# Swapping side chains on a minibinder for an ACT domain protein

The target is an ACT domain protein, modeled with this sequence: MSFKMQRVHLFHAEVEDKPGGTAAKLKKLAEAGAHLEYVYSQRSLTKAGVGDLYVAPLHGNGELAAARAVGLHEVSEPIVMRVEGDDKAGLGGRVTQAWEMAGINLHGLVMSVVGGKFIGYATFDSVADANKAATILAELGTA

The starting design is a 65-residue minibinder: SFKGKEYKMVVKIERVGGKYHLIAQFILIDKDGGEYVLFSFEKENASSSNLFSSAEKLLEEFKKQ

Computed backbone of the complex, before any changes:
């Protein structure tokens, strides 16, 4: 049983809060060869007509240049960790239970299971919680 | 895969006001890459692991049919 858990290099831009507000940015990234796994947008709570767009991952100079050209810049928050591994029945329940037993405050988890594999993005309240979660996941992988 | 077809499970868990909210979708993927939601499951619980286990149990029960 094997797992990988890595801190995500997350990219953020402000977008127009209207239909198509993100489309041009995502198109430019795709033209540069980006294969995004995490795309999250939300309406700004403080700026009318503005939304926030978060994307990951971006690899290599071409994709990073395209990102900068459309106003995407790396950010240090929120704390997001990418989790991947082999999917066995009950494994997701075991991972989340181990984190709960350790007192880790999981803020959110989005995960996709296809062909016996999973990839997920877990959001934590702090870097300390994220690092502890990674250690626990590594220990489960050796059991 | 299930019954000779490719399937995907997408799970989202989010903490809201001291409880976790889960949405899980079971999606058929046809040979052309078209995605069709077969069913979805929503539940709240103070425990994220209980929610995840519930979704996994539903998938296993669905596969037996």
């Amino acid at each position: 049983m094997s797992f990988k858990m890595q801190r995500v290099h997350l990219f953020h831009a402000e977008v127009e809060d209207k239909p198509g507000g993100t489309a041009a940015k995502l198109k430019k990234l795709a033209e540069a060869g980006a294969h995004l796994e995490y795309v999250y947008s939300q309406r700004s709570l403080t700026k009318a007509g503005v939304g926030d767009l978060y994307v990951a991952p971006l690899h290599g100079n071409g994709e990073l240049a395209a990102a900068r050209a459309v106003g995407l810049h790396e950010v240090s928050e929120p704390i997001v960790m990418r989790v991947e591994g082999d999917d066995k029945a009950g494994l997701g329940g075991r991972v989340t239970q181990a984190w709960e037993m350790a007192g880790i405050n999981l803020h959110g988890l989005v995960m996709s299971v296809v062909g016996g594999k999973f990839i997920g993005y877990a959001t934590f309240d702090s870097v300390a919680d994220a690092n502890k979660a990674a250690t626990i996941l590594a220990e489960l992988g050796t059991a | 895969s299930f019954k000779g077809k490719e399937y995907k499970m997408v799970v989202k868990i989010e903490r809201v006001g001291g409880k976790y909210h889960l949405i899980a979708q079971f999606i058929l993927i046809d040979k052309d890459g078209g995605e069709y939601v077969l069913f979805s499951f929503e539940k709240e619980n103070a425990s994220s692991s209980n929610l995840f286990s519930s979704a996994e149990k539903l998938l296993e029960e669905f596969k037996k049919q």

The target site combines strand residues, chiefly His107 to Val114 and Tyr40, with a helix spanning Leu91 to Glu100 and nearby loops. All structures here are computed, so every effect on binding is a prediction rather than a measurement.

Trial 1. Swapping Val11 to Ile and Tyr20 to Arg is predicted to make the binder stick less tightly than the starting design. The positions lie in its first and second strands. Neither design can be placed reliably on the target, so contacts cannot explain the result.

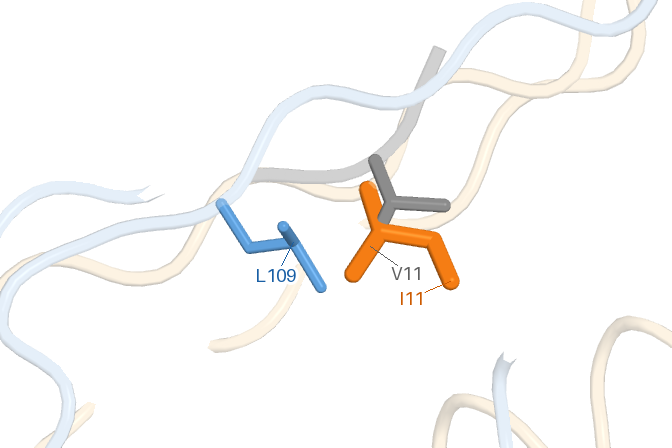
Val11 to Ile near target Leu109, with the old binder laid onto the new pose, the old side chain gray, the new one orange and target residues blue. Throughout, dashed lines are the polar contacts of just the one model drawn; some don't hold up in repeat predictions, and the text doesn't count them.

Trial 2. The variant with Met9 to Arg and Lys12 to Arg is predicted to engage the target far more strongly than the starting design. A defined pose appears. In the first strand, Arg9 forms a salt bridge with target Asp87 and meets target Val113 through packing and a backbone hydrogen bond, while Arg12 rests against target Val110. Either swap could be responsible, and both are carried forward.

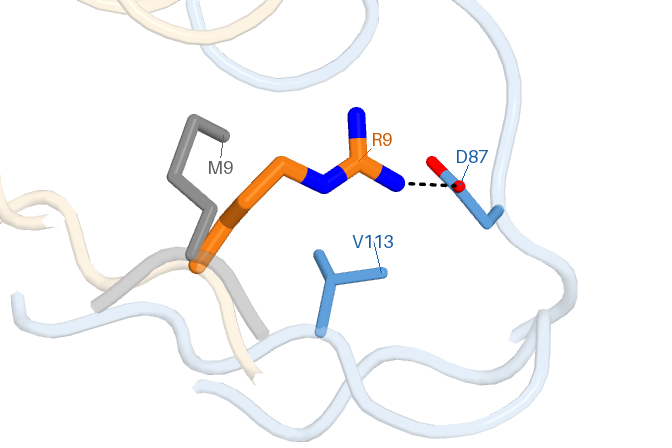
Met9 to Arg, with target Asp87 and Val113.

Trial 3. For Ile13 to Met with Glu56 to Val, predicted affinity falls far below the best design so far. Ile13 had a backbone bond to target Leu109, and Glu56, on the binder helix, hydrogen-bonded to the backbone of target Gly92 and Gly93. Valine's side chain cannot accept such bonds, which may be why no dependable pose remains.

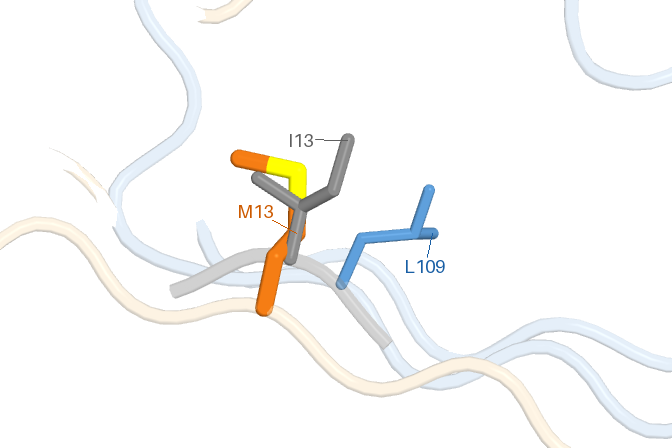
Ile13 to Met, with target Leu109.

Trial 4. For the binder carrying Arg12 to Thr and Ile13 to Leu, modeled association is disfavored relative to the best design so far. Position 12 still touches target Val110, and position 13 keeps its backbone bond to target Leu109, so the contacts leave the decline unexplained.

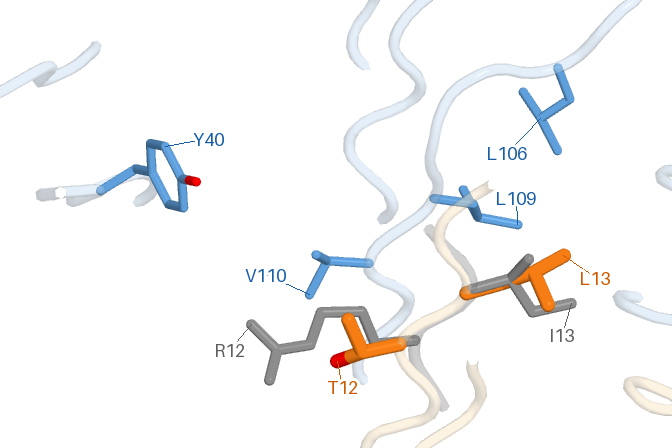
Ile13 to Leu and Arg12 to Thr, with target Tyr40, Leu106, Leu109 and Val110.

Trial 5. Swapping Val10 to Leu and Glu14 to Asp loosens predicted binding. Position 10 shifts from target Ser112 to Val110. Asp14 touches target Tyr40 without glutamate's hydrogen bond, perhaps because it is shorter. Binder Lys8 gains contact with target Ser112, but binder Tyr20 loses its bond to the backbone of target Leu106.

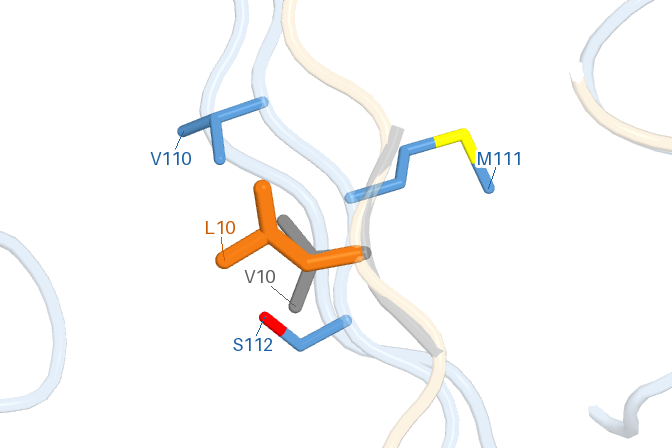
Val10 to Leu, with target Val110, Met111 and Ser112.

Trial 6. The variant with Arg9 to Leu and Asn50 to Asp is expected to engage far more weakly than the best design so far. Its placement becomes uncertain. Leucine cannot form the salt bridge with target Asp87, while Asp50 adds negative charge at a helix position that only grazed target Gln97. Either could matter.

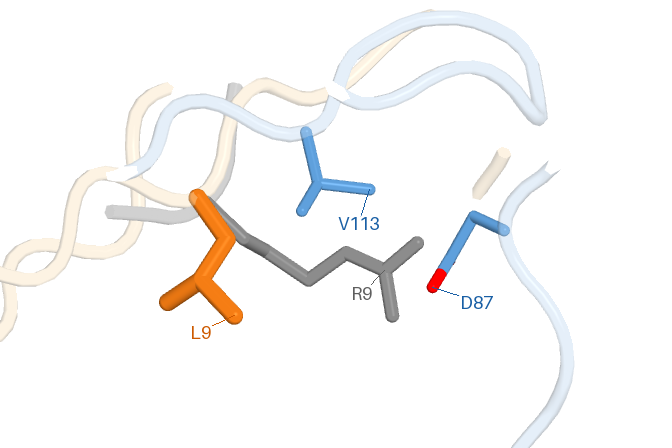
Arg9 to Leu, with target Asp87 and Val113.

Trial 7. With Val11 to Lys and Arg12 to Leu, computed affinity drops steeply, and no clear pose survives. Val11 had a backbone bond to target Met111, and Arg12 lay against target Val110. A lysine charge may be poorly tolerated beside this hydrophobic stretch, though its effect is not isolated.

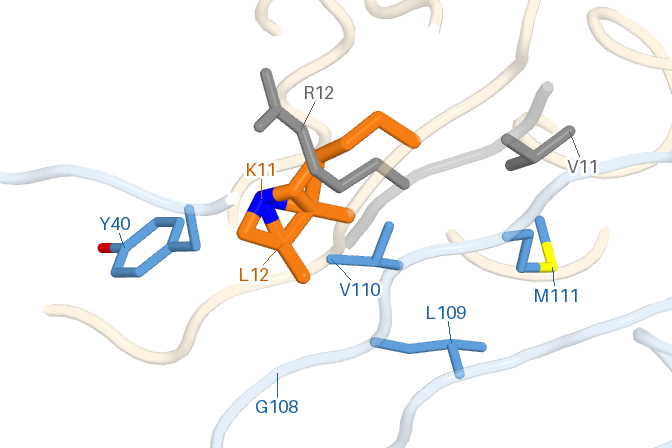
Arg12 to Leu and Val11 to Lys, with target Tyr40 and Gly108 to Met111.

Trial 8. For the binder carrying Val37 to Phe and Asn50 to Asp, predicted association is heavily disfavored, with no reliable pose. Val37, in the third strand, had no lasting target contact, so a bulky ring might disturb the binder's own fold. Asp50 now appears in two large losses, making it a suspect too.

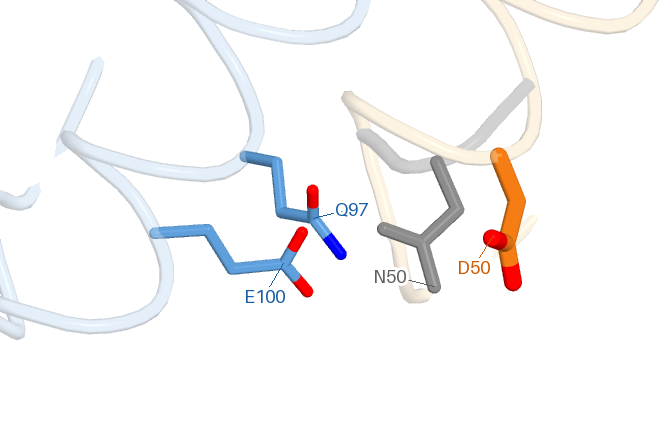
Asn50 to Asp, with target Gln97 and Glu100.

Trial 9. Swapping Glu14 to Arg and Ser53 to Gln is predicted to make the binder stick much less tightly. It no longer settles into a clear position. The first swap reverses the charge of a residue that hydrogen-bonded to target Tyr40. The second enlarges a helix residue that brushed target Gly93, possibly crowding it.

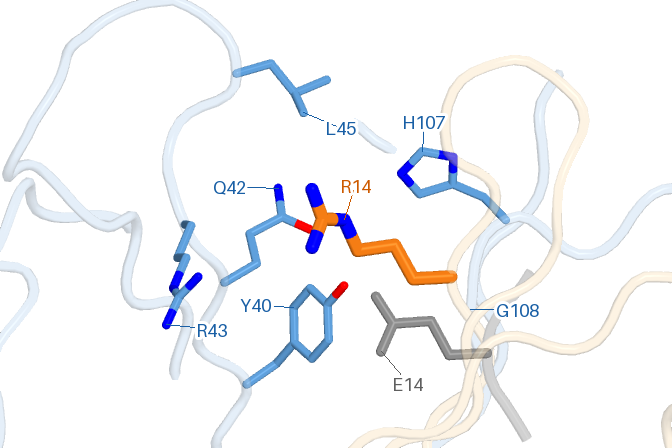
Glu14 to Arg, with target residues including Tyr40, Arg43 and His107.

Trial 10. The variant with Tyr7 to His and Val11 to Ile is predicted to engage more strongly than the best design so far. Position 7 still skims target Val113 and Val114, position 11 keeps its backbone bond to target Met111, and binder Val10 loses contact with target Ser112. These contacts do not account for the gain. Both swaps are kept.

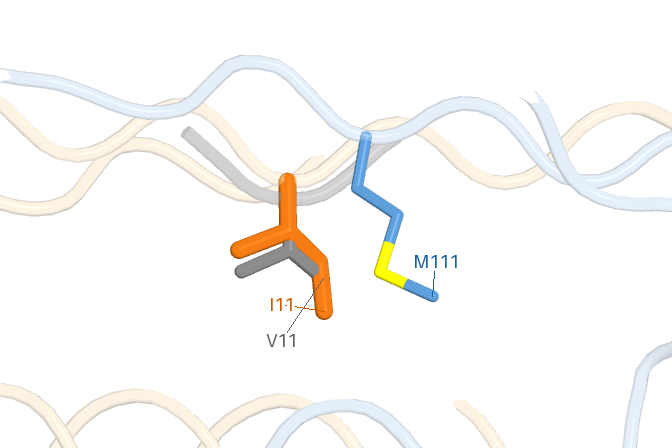
Val11 to Ile, with target Met111.

Trial 11. For Ile11 to Val with Ile27 to Val, predicted affinity declines sharply. The backbone bond to target Met111 persists, and position 27, in the second strand, has no steady target contact either way. Yet binder Tyr20, Ser47 and Ser49 lose contacts with target Leu106, Glu100 and Thr96, respectively. Trimming two side chains may loosen the fold that supports the interface.

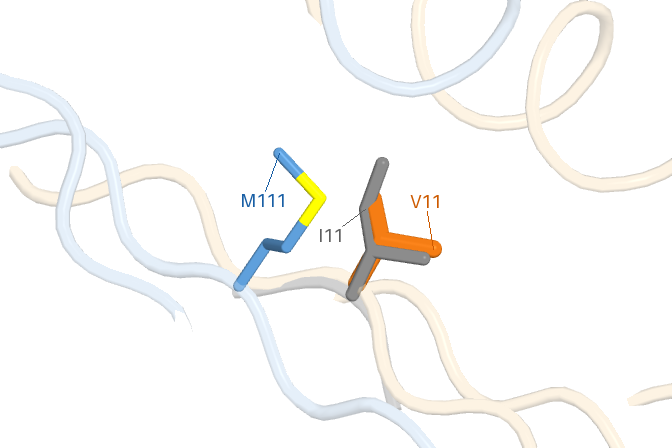
Ile11 to Val, with target Met111.

Trial 12. For the binder carrying Ser48 to Ala and Phe52 to Met, both in its helix, modeled association is favored over the best design so far. Position 48 remains at the edge of contact. Met52 retains the ring's contacts with target Gly92 and Leu109, trading target Thr96 and Met111 for Gly93. A flexible chain may fit better against these glycines. Both swaps are carried forward.

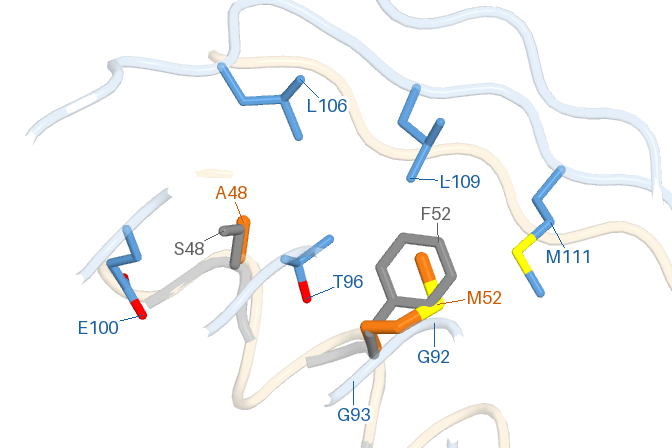
Phe52 to Met and Ser48 to Ala, with target residues including Gly92, Gly93, Thr96 and Leu109.

Trial 13. Swapping Ile13 to Leu and Ser54 to Ala leaves predicted binding about as tight as before. Leu13 keeps the backbone bond to target Leu109 and adds packing there, while binder Met52 loses touch with target Gly93, so the changes may cancel. Helix position 54 makes no steady target contact. Neither swap is kept.

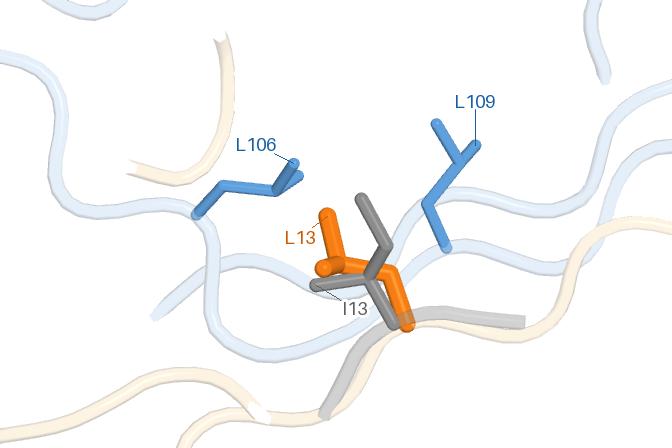
Ile13 to Leu, with target Leu106 and Leu109.

Trial 14. The variant with Lys8 to Phe and Ser49 to Leu is expected to engage far more weakly than the best design so far. Position 8 still lies against target Val114. Leu49 adds contact with target Gly93, as does binder Ile13 with target Leu109, but binder positions 47 and 49 both lose hydrogen bonds to target Glu100. Extra packing apparently cannot replace those polar links.

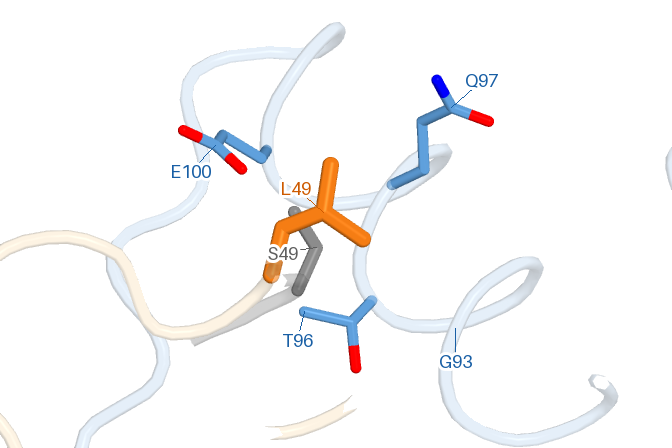
Ser49 to Leu, with target Gly93, Thr96, Gln97 and Glu100.

Trial 15. With Arg9 to His and Glu14 to Gln, computed affinity improves on the best design so far. His9 keeps the packing and backbone bond with target Val113 but gives up the salt bridge to target Asp87, which therefore seems dispensable. Gln14 touches target Tyr40 and moves its hydrogen bond to the backbone of target His107, plausibly because an amide can donate as well as accept. Both swaps stay.

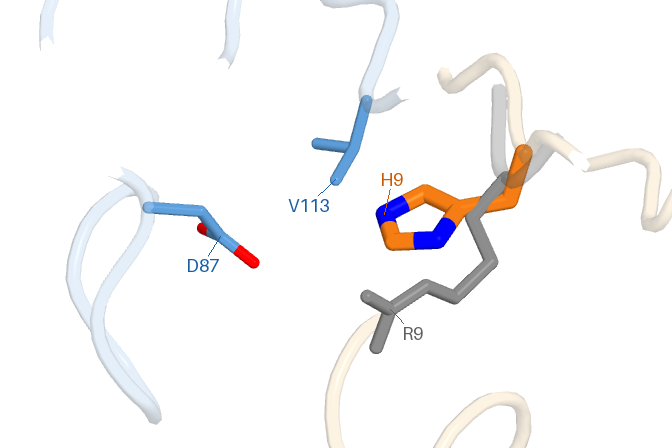
Arg9 to His, with target Asp87 and Val113.

Trial 16. For the binder carrying His9 to Leu and Gln14 to Glu, predicted association is disfavored. Leu9 preserves the contacts with target Val113. Glu14 bonds to target Tyr40 again instead of the target His107 backbone, and binder Met52 loses target Leu109. This fits a preference for an amide at 14, a polar residue at 9, or both.

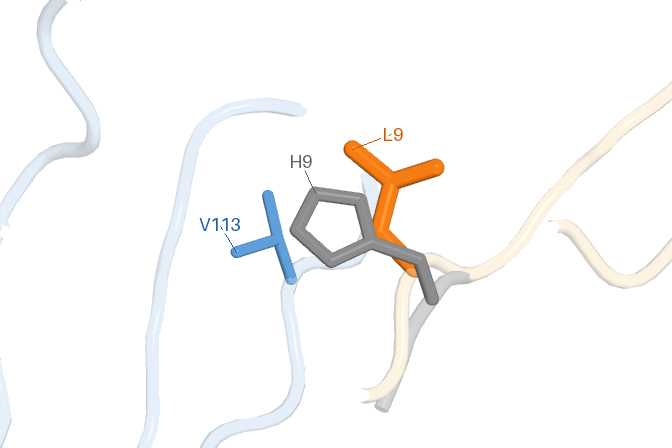
His9 to Leu, with target Val113.

Trial 17. Swapping Tyr20 to Asp and Met52 to Leu greatly weakens predicted binding and leaves the pose unresolved. Tyr20 had hydrogen-bonded to target Asn105 and Leu106 while leaning on the latter, a reach that aspartate probably lacks. Branched leucine may also fit less well than methionine against target Gly92, Gly93 and Leu109.

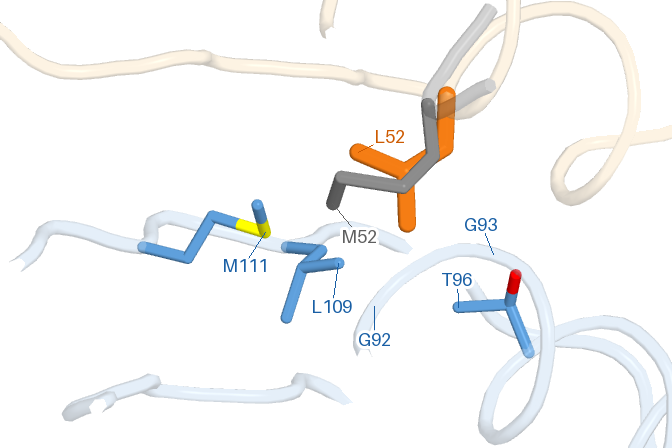
Met52 to Leu, with target Gly92, Gly93, Thr96, Leu109 and Met111.

Trial 18. The variant with Ser49 to Trp and Glu56 to Leu is predicted to engage less strongly than the best design so far. Both new side chains merely graze the target, losing the hydrogen bonds to its Glu100, Gly92 and Gly93. Binder Met52 gains target Thr96, but binder His9 and Arg15 each lose a contact. The target helix seems to prefer polar partners at the swapped positions.

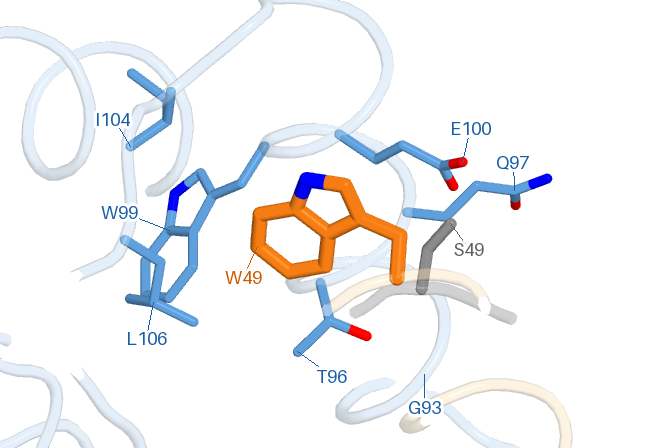
Ser49 to Trp, with target residues including Thr96, Gln97, Trp99 and Glu100.

Trial 19. For Arg12 to His with Arg15 to Glu, predicted affinity declines from the best design so far. His12 still meets target Val110. Glu15 holds on to target His107 but loses arginine's bonds to the backbone of target Asn105 and Leu106 and its salt bridge with target Asp125. Repulsion between the two acids may contribute.

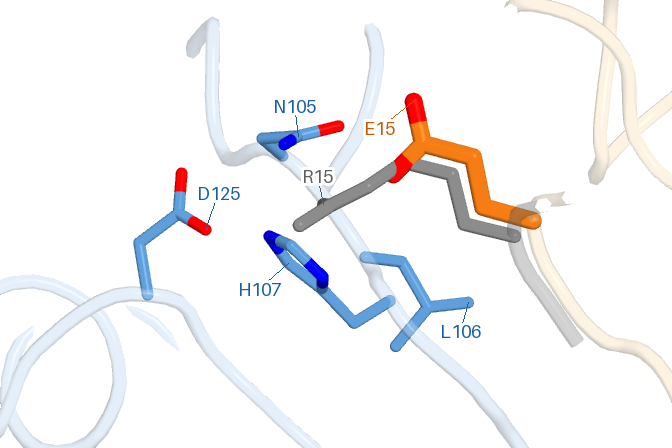
Arg15 to Glu, with target Asn105, Leu106, His107 and Asp125.

The best design overall comes from trial 15: SFKGKEHKHVIRIQRVGGKYHLIAQFILIDKDGGEYVLFSFEKENASASNLMSSAEKLLEEFKKQ

It differs from the start by Tyr7 to His, Met9 to His, Val11 to Ile, Lys12 to Arg, Glu14 to Gln, Ser48 to Ala and Phe52 to Met. Its interface is modeled with confidence, and its predicted binding is far better.

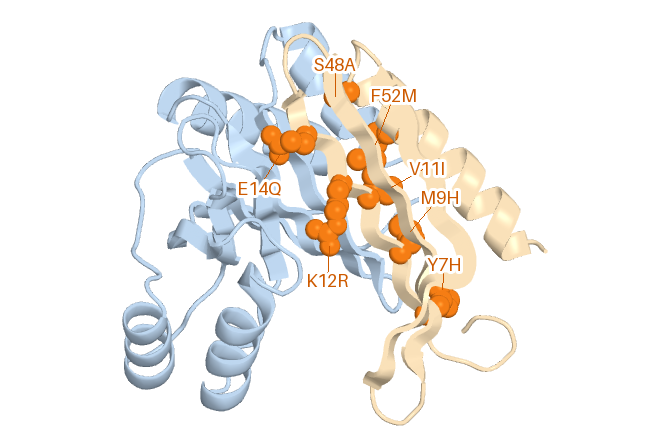
The final complex, with the target pale blue, the binder pale orange and side chains that differ from the start as orange spheres.

The predictions favor a binder strand whose positions 9, 11, 13 and 15 pair backbone to backbone with target Val113, Met111, Leu109 and His107. Along it, they favor histidine or arginine at 9, isoleucine at 11, arginine at 12, isoleucine or leucine at 13, and glutamine at 14. Binder Arg15 and Tyr20 supply long, hydrogen-bonding side chains for the target loops.

Against the target helix, the predictions favor serines at binder positions 47 and 49 for target Glu100, flexible methionine at 52, and glutamate at 56 for the backbone of the target glycines. They disfavor designs with hydrophobic residues at 49 or 56, acids at 15, 20 or 50, positive charge at 11 or 14, or resized residues at 27 or 37. Because the swaps come in pairs, each single-position preference remains an inference.